The surface that this binder covers on bacterial FMN-dependent NADPH-azoreductase takes in a loop and helix with exposed hydrophobic side chains, a short strand flanked by glycines, and the face of another helix, with charged residues scattered among them.

Target sequence: MSDSLKILALSGSLRKGSYNTALLHAAAELAPAGVTVRVFDLGEIPLYNDDVRTQGYPAPVEALRLAVADADALLISTPEYNRSFSGVIKNALDWVSRPPAPPAIGKVASVIGAGPGVLGTALANYQLRQVLSIMSCHVLPGGEVLVGGAGSKFDAEGRLTDEGTRKFLGEHLEKLAELARRLK

Starting sequence of the three-helix minibinder: QEDLDLEELLYHAYQNEEKYNEAKDYLLQYLEDRPDEDDDDDVQAVRIFLPIIEQEWQRYQQQRRRQQ

Modelled complex:
Amino acid sequence: MSDSLKILALSGSLRKGSYNTALLHAAAELAPAGVTVRVFDLGEIPLYNDDVRTQGYPAPVEALRLAVADADALLISTPEYNRSFSGVIKNALDWVSRPPAPPAIGKVASVIGAGPGVLGTALANYQLRQVLSIMSCHVLPGGEVLVGGAGSKFDAEGRLTDEGTRKFLGEHLEKLAELARRLK
Amino acid sequence: QEDLDLEELLYHAYQNEEKYNEAKDYLLQYLEDRPDEDDDDDVQAVRIFLPIIEQEWQRYQQQRRRQQ
């Protein structure tokens, strides 16, 4: 269990058939040697409420924050709703951002996405990068994986079949891992 | 060019000025090819994205100068 680099993957969608969750499973499959990708389920994360936080972090939130602390990098895949990222991912990040010792400070992070439109989730991605930057993450520059026309790029089991997307996702993971190693 | 895939163009868009211009020119051509489609969701998204890709390109250029 030596120097494996650990990427924590978060999907901005809770629905069963989400292409964004499927894209993260593809990332786990395509991870280069020495890199692991763990998809963390956000389904048990309650809506952020500071009254709740000040009484103690709920157990599923504590699990998320510990997973972020343990990770070398974050990989986020989000759908695009209303030309922006999802409430699911924003809510999870709000919990992660709170004291004491917010675990995302200084983490390397990147954003990807899959959607039906021609730009994939491009508008969501650029907005979410601003949130991560404010949280003091080091956001991966360039190498944007923006999967448009997503319905034709996955099979019925949710496996990523498009060879171009697989290539860029694999290259994206290599870049994310390289940045994380450099900044450790 | 019609052989270029937008996903690929956006993946490479910030590597250098040539790749940025290829992505931008594709998006401009996308709109020029669809003059009667102002209500189309993709046409609207591309119109919104064009100034964003310019701003991001300028930001990446400034970041590279500071890191050198």

All structures and outcomes here are computed predictions, and none is measured. The binder has 68 residues, and every residue named with a higher number belongs to the target. Each variant is compared with the parent sequence, meaning the best design so far.

The first variant has phenylalanine in place of Leu6, leucine in place of Ala45 and arginine in place of Phe49. Leu6 rests on the target's Val118, Ala45 grazes Arg83, Leu119 and Leu123, and Phe49 lies against Leu119, Ala122, Leu123 and Tyr126. Predicted affinity falls sharply, and no reliable bound arrangement emerges. Putting a charge on the hydrophobic patch beneath Phe49 is a plausible cause, though the mutations cannot be separated.

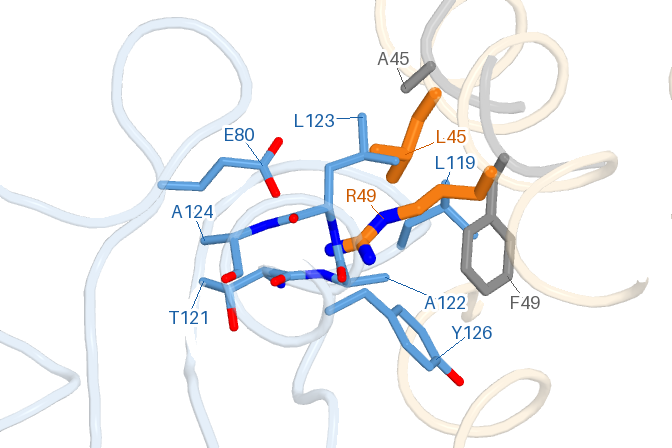
Arginine in place of Phe49 and leucine in place of Ala45 are overlaid on the parent's pose near Leu119 and Leu123, with old side chains gray, new ones orange and target residues blue. Dashes in these pictures mark polar contacts in a single prediction; the description keeps to bonds found in a majority of the models.

Next come arginine in place of Tyr11, valine in place of Asp42 and aspartate in place of Tyr60. Tyr11 contacts Gly143, Val145 and Phe168 and hydrogen-bonds to Glu171, while Asp42 and Tyr60 bond to the target's backbone at Val118 and Gly142, respectively. The result is a large fall in predicted affinity, with the binder's placement uncertain. Disturbing three separate attachment points probably costs too much.

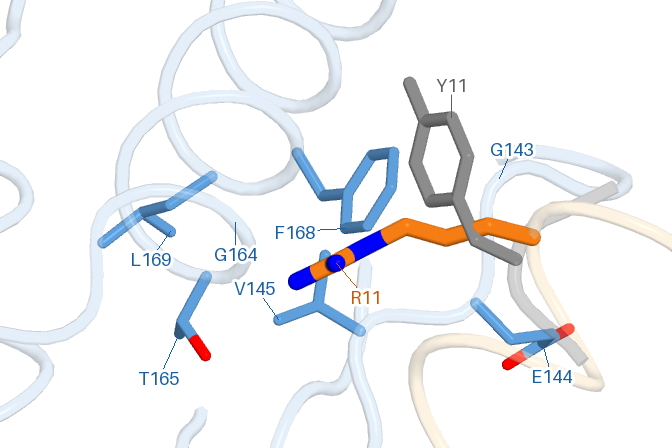
Arginine in place of Tyr11 is overlaid near the target's Gly143, Val145 and Phe168.

Another variant carries valine in place of Leu6, phenylalanine in place of Glu7 and leucine in place of Tyr14. In the first helix, Leu6 touches Val118, and Glu7 pairs with Lys153 and hydrogen-bonds to Thr165. Tyr14, in the following loop, bonds to Tyr126. Predicted affinity falls steeply, leaving no trustworthy complex. Neither phenylalanine nor leucine can make those polar interactions, which may contribute.

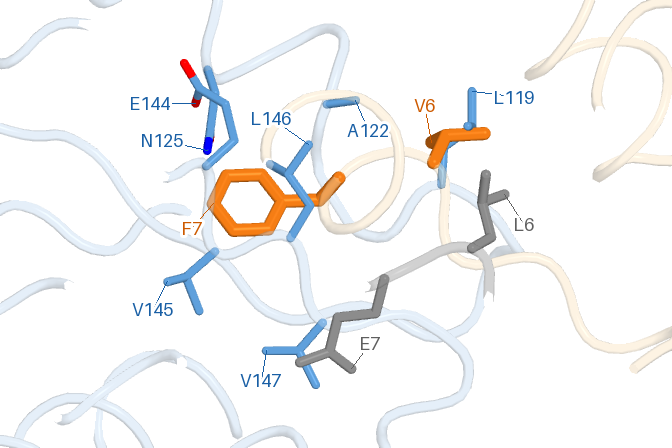
Phenylalanine in place of Glu7 and valine in place of Leu6 are superimposed near Leu119, Leu146 and Val147.

Phenylalanine in place of Tyr30 is then combined with arginine in place of Phe49 and glycine in place of Glu56. Tyr30 reaches Val118 from the second helix, Phe49 covers the hydrophobic patch, and Glu56 touches Tyr126 and forms a salt bridge with Arg129. Predicted affinity falls far below the parent's, without a dependable pose. Arginine again seems ill suited to the patch, and flexible glycine may weaken the third helix.

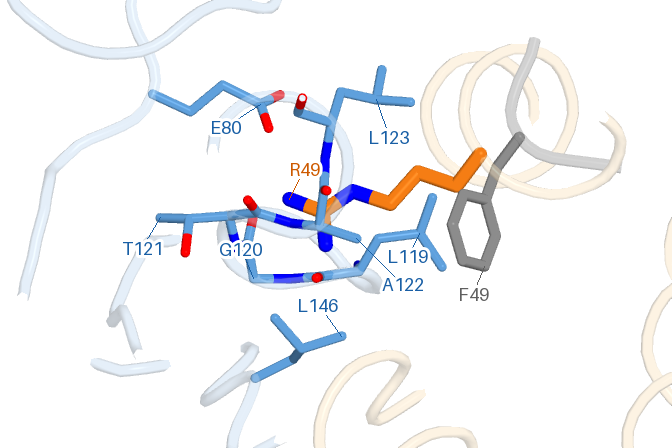
Arginine in place of Phe49 is overlaid beside Leu119, Ala122 and Leu123.

The next set is alanine in place of Glu7, lysine in place of Phe49 and aspartate in place of Glu56, altering the ring on the patch and the salt-bridge partners of Lys153 and Arg129. Predicted affinity falls heavily, and the binder cannot be placed with confidence. Alanine cannot pair with a charge, aspartate has less reach than glutamate, and lysine is costly to bury, so any of them could be responsible.

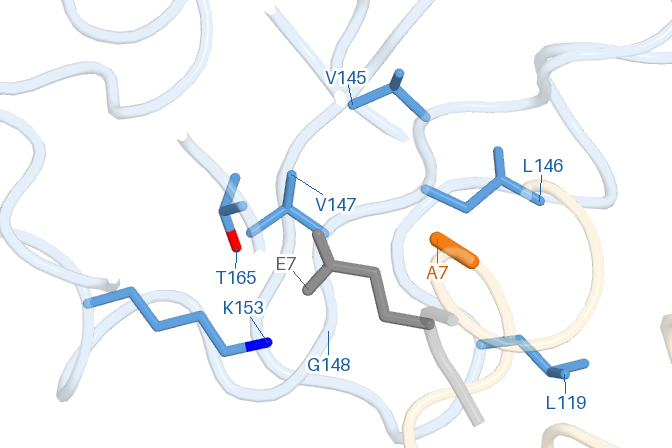
Alanine in place of Glu7 is superimposed near Val147, Lys153 and Thr165.

Phenylalanine in place of Glu8 comes with tyrosine in place of His12 and proline in place of Phe49. Glu8 leans on the target's Phe168, His12 just brushes it, and Phe49 sits within the third helix. There is a large fall in predicted affinity and no credible pose. Proline is a natural suspect, since it removes the aromatic ring and cannot donate a helical backbone hydrogen bond.

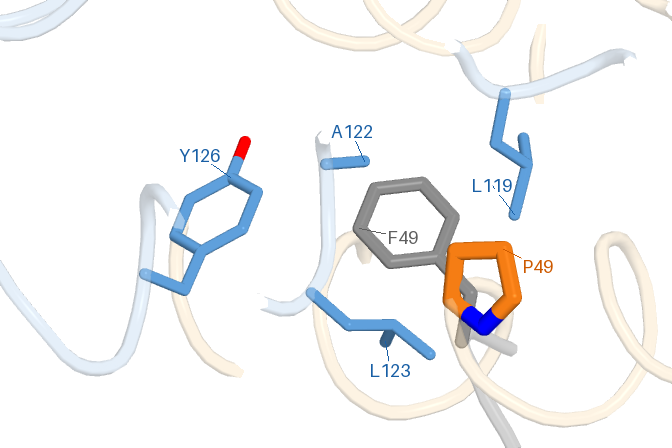
Proline in place of Phe49 is overlaid against Leu119, Ala122, Leu123 and Tyr126.

Within the third helix, a variant puts tyrosine in place of Phe49, threonine in place of Ile52 and tyrosine in place of Arg59. Phe49 and Ile52 both touch Tyr126, whereas Arg59 has no lasting partner. Predicted affinity falls sharply, again without a reliable complex. The patch may disfavor even added hydroxyl groups, which need hydrogen-bond partners once they leave water.

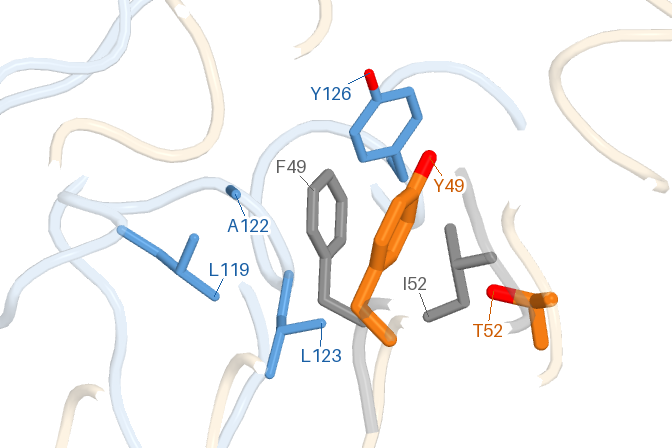
Tyrosine in place of Phe49 and threonine in place of Ile52 are superimposed near Leu123 and Tyr126.

Now take glutamine in place of Glu7, phenylalanine in place of Tyr11 and alanine in place of Arg66. Glu7 pairs with Lys153 but also lies near the negative Asp162, Tyr11 bonds to Glu171, and Arg66 makes no consistent contact. Predicted affinity rises, and this becomes the parent sequence. Gln7 keeps the bond to Thr165. Phe11 nestles among Gly143, Val145, Phe168, Glu171, His172 and Lys175, with a backbone-to-backbone bond to Gly143. The binder's Gln15 and Gln55 gain bonds to Pro141 and Tyr126. Less repulsion and fuller ring packing may together outweigh the lost polar pairings.

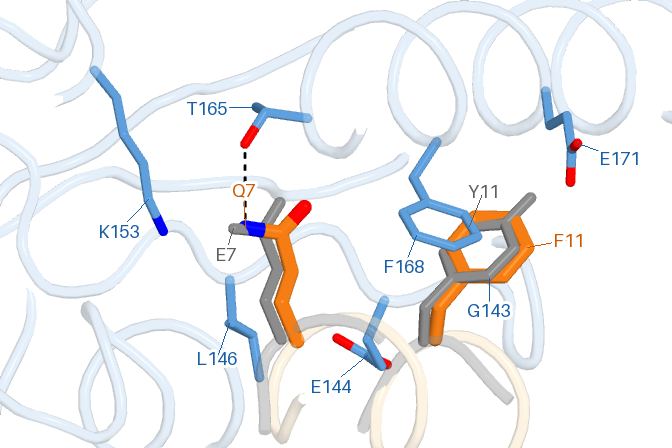
Phenylalanine in place of Tyr11 and glutamine in place of Glu7 appear with Gly143, Thr165, Phe168 and Glu171.

This parent receives phenylalanine in place of Tyr14, aspartate in place of Ala45 and glutamine in place of Tyr60. Here Tyr14 touches Glu144, Ala45 skims Arg83 and the patch, and Tyr60 rests on Pro141. Predicted affinity is about level, so the parent stays. Phe14 and Gln60 retain those contacts. Asp45 forms a salt bridge with Arg83 but approaches the negative Glu80, and the binder's Asp41 loses its hold on Arg83, suggesting an even trade.

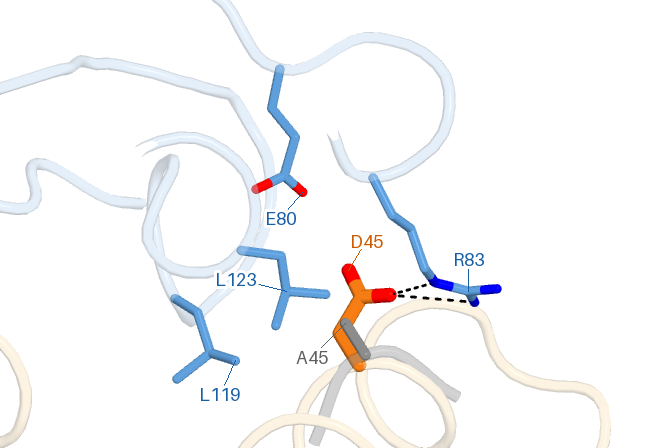
Aspartate in place of Ala45 is shown with Glu80, Arg83 and Leu123.

Next are arginine in place of Glu8, glutamate in place of Gln15 and glutamate in place of Asp41, whose respective partners are Phe168, the backbone of Pro141 and Arg83. Predicted affinity hardly moves, and the mutations are not kept. Arg8 still touches Phe168, Glu15 lets go, and Glu41 keeps a backbone bond to Arg83 without the salt bridge. The lost contacts may be minor, or offset as Tyr14 and Phe49 regain Tyr126.

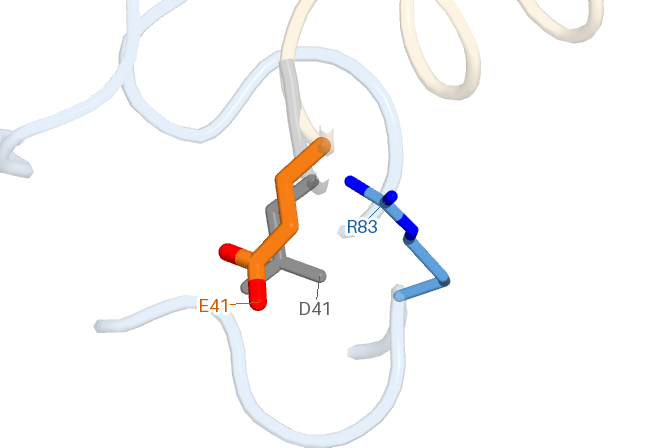
Glutamate in place of Asp41 is shown beside the target's Arg83.

A further variant has phenylalanine in place of Leu10, alanine in place of Ile52 and glutamine in place of Glu56. Leu10 meets the strand at Leu146, while the other two contact Tyr126, with Glu56 also pairing with Arg129. Predicted affinity falls a long way. Phe10 additionally reaches Leu119, but Leu6 loses Val118, Ala52 scarcely reaches Tyr126, and the salt bridge disappears. Adding bulk at one site and removing it at another may unsettle the fit.

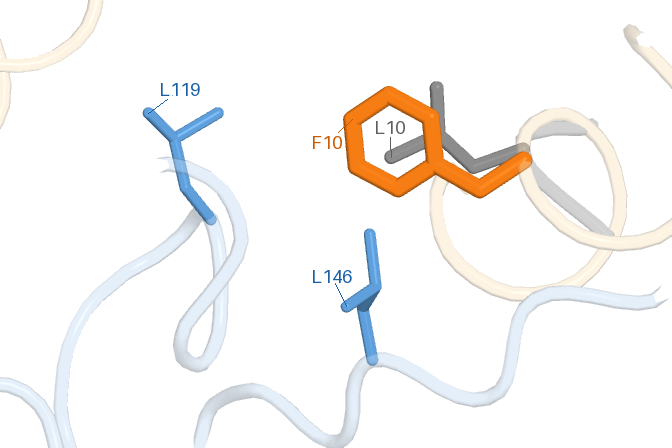
Phenylalanine in place of Leu10 appears with Leu119 and Leu146.

Leucine in place of Gln7 is tried with tyrosine in place of Phe11 and serine in place of Ala45. Gln7 bonds to Thr165, Phe11 spans the site from Gly143 to Lys175, and Ala45 makes only glancing contacts. Predicted affinity falls. Leu7 exchanges its hydrogen bond for wider packing, Tyr11 no longer lies against Glu171 or His172, and Glu56 loses Arg129. A new bond from Ser45 to Arg83 apparently cannot compensate.

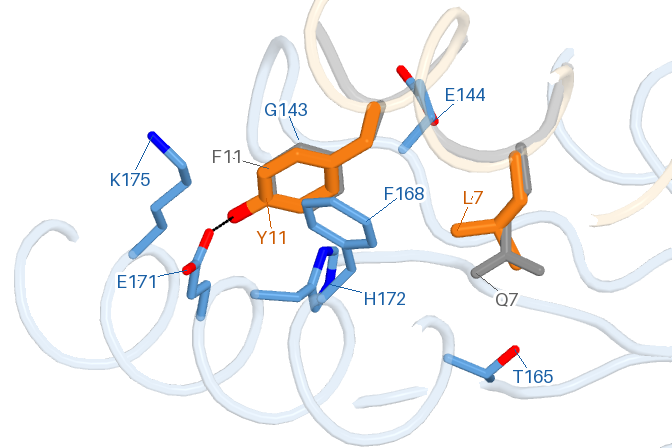
Tyrosine in place of Phe11 and leucine in place of Gln7 are drawn with Thr165, Phe168, Glu171 and His172.

Then come arginine in place of Glu8, arginine in place of Lys24 and glutamine in place of Tyr60. Glu8 touches Phe168 and Tyr60 touches Pro141, while Lys24, in the second helix, has no regular target partner. Predicted affinity rises, and all three mutations enter the parent sequence. Arg8 stays on Phe168, Arg24 remains unengaged, and Gln60 only brushes Pro141 and Gly142, none of which explains the gain. It may arise elsewhere, since the binder's Asp3 now meets Val118 and Gly148 and pairs with Lys153.

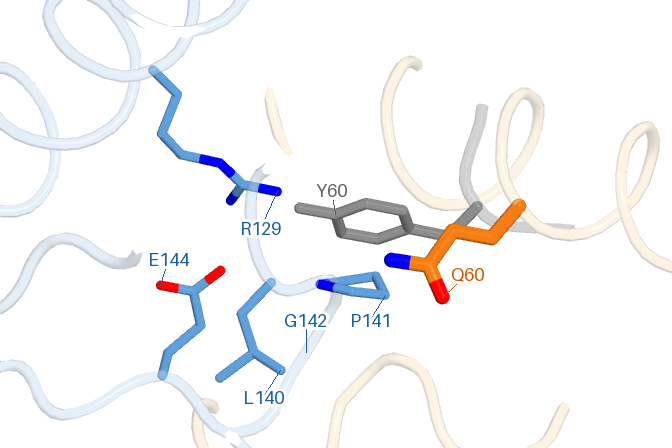
Glutamine in place of Tyr60 is shown near Arg129, Pro141 and Gly142.

The following variant has lysine in place of Leu10, tryptophan in place of His12 and valine in place of Gln60. Leu10 lies on Leu146, His12 now rests on Phe168, and Gln60 grazes Pro141. A steep fall in predicted affinity leaves no convincing pose. Charge against the hydrophobic strand is a likely problem, although bulky tryptophan could also crowd Phe168.

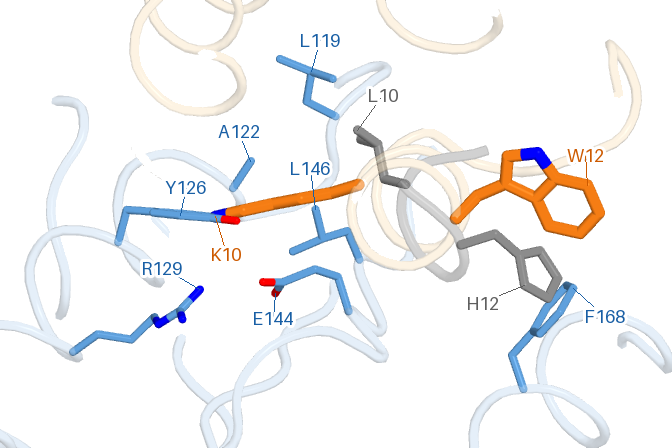
Lysine in place of Leu10 and tryptophan in place of His12 are overlaid near Leu146 and Phe168.

Consider phenylalanine in place of Arg8, tryptophan in place of Asp41 and glutamate in place of Arg59. Arg8 contacts Phe168, Asp41 holds Arg83 by a salt bridge and a backbone bond, and Arg59 skims Pro141. Predicted affinity falls sharply. Phe8 keeps Phe168, Trp41 trades the salt bridge for packing, and Glu59 is unengaged, while Asp3 loses Val118 and His12 loses Phe168. The earlier Glu41 variant gives up the same bridge at no net cost, so that loss alone seems insufficient.

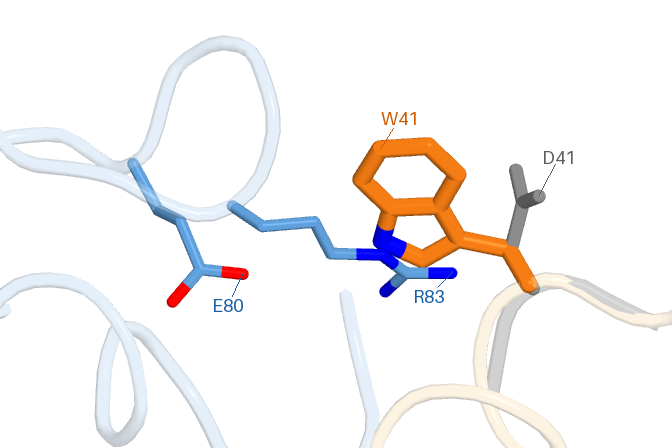
Tryptophan in place of Asp41 appears with Glu80 and Arg83.

Another set puts tyrosine in place of Asp3, methionine in place of Leu6 and asparagine in place of Ala45. Asp3 pairs with Lys153 and, like Leu6, touches Val118, while Ala45 just reaches Arg83 and the patch. The fall in predicted affinity is large. Met6 adds Leu119 and Asn45 bonds to Arg83, but Tyr3 only grazes Val118, and the binder's Leu4 also leaves Lys153. The start of the first helix may have lost its anchor.

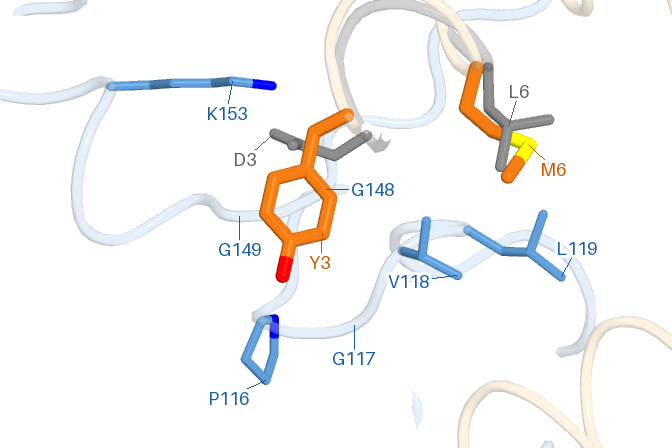
Tyrosine in place of Asp3 and methionine in place of Leu6 are drawn with Val118, Leu119 and Lys153.

Aspartate in place of Glu2 is joined by aspartate in place of Leu4 and isoleucine in place of Leu50. Glu2 brushes Val118, Leu4 leans on Lys153, and Leu50 has no persistent target contact. Predicted affinity rises, making this the parent sequence. Asp4 forms a salt bridge with Lys153 despite the nearby Asp162, and Asp3 gains a bond to the backbone of Gly149. Contacts at positions 2 and 50 are unchanged. Better charge pairing is a reasonable explanation, though no variant isolates it.

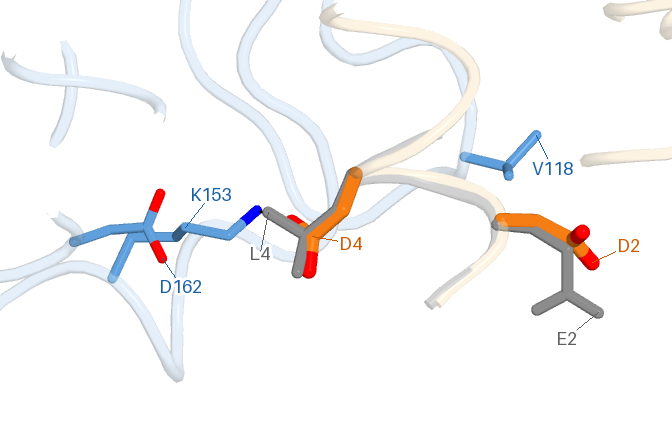
Aspartates in place of Leu4 and Glu2 are shown with Val118, Lys153 and Asp162.

Next come histidine in place of Arg8, histidine in place of Phe11 and leucine in place of Glu56. Arg8 and Phe11 share Phe168, with Phe11 also filling the surrounding site, and Glu56 lies on Tyr126. Predicted affinity falls heavily. His8 and Leu56 keep their partners. His11 gains hydrogen bonds to Glu171 and the backbone of Glu144 but loses Val145, His172 and Lys175, suggesting that polar bonds here are a poor substitute for hydrophobic packing.

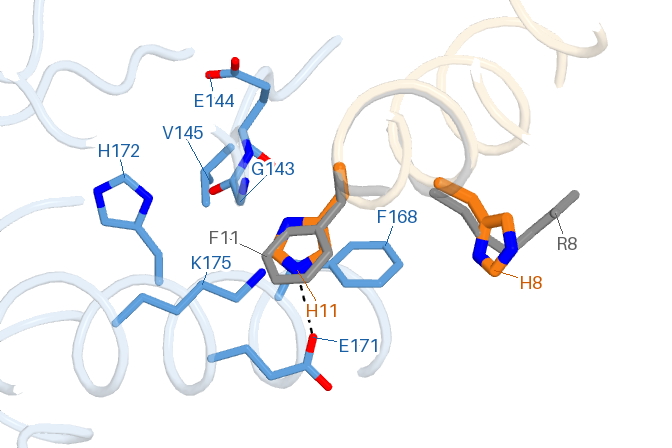
Histidines in place of Phe11 and Arg8 appear with Glu144, Val145, Phe168 and Glu171.

The best design overall carries Asp2, Asp4, Gln7, Arg8, Phe11, Arg24, Ile50, Gln60 and Ala66, and its predicted affinity is far above that of the start, with a confidently modelled interface.

Final sequence: QDDDDLQRLLFHAYQNEEKYNEARDYLLQYLEDRPDEDDDDDVQAVRIFIPIIEQEWQRQQQQRRAQQ

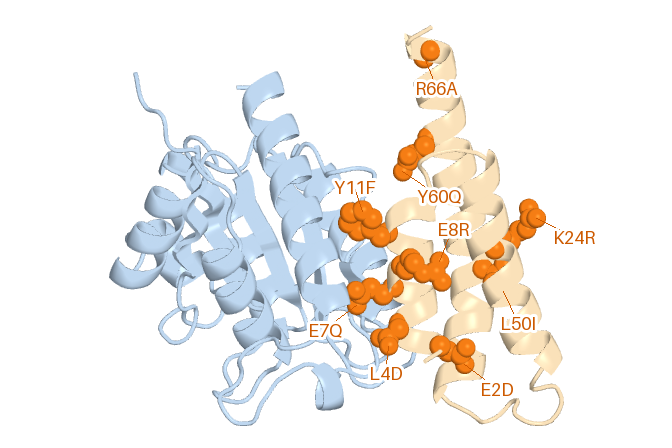
The whole final complex shows the target in pale blue and the binder in pale orange, with side chains that differ from the start as orange spheres.

The predictions favor a binder with two aromatic anchors: Phe11 against the target's Val145, Phe168 and His172, and Phe49 on Leu119, Ala122, Leu123 and Tyr126. Aliphatic side chains support them, with Leu6 on Val118, Leu10 on Leu146, and Val46, Ile48 and Ile52 around the patch. At the edges, the favored residues are polar: aspartates at 3 and 4 facing Lys153, neutral Gln7 bonding to Thr165, Asp41 beside Arg83, and Asp42 on the backbone of Val118. Position 8 accepts arginine and position 60 accepts glutamine.

Because the mutations come in groups, the cautions are inferences. The predictions argue against charge, a hydroxyl or proline at 49, a more polar residue than phenylalanine at 11, and replacing Leu6, Leu10, Ile52 or Glu56. They favor adding polar contacts at the rim only where the hydrophobic packing stays intact.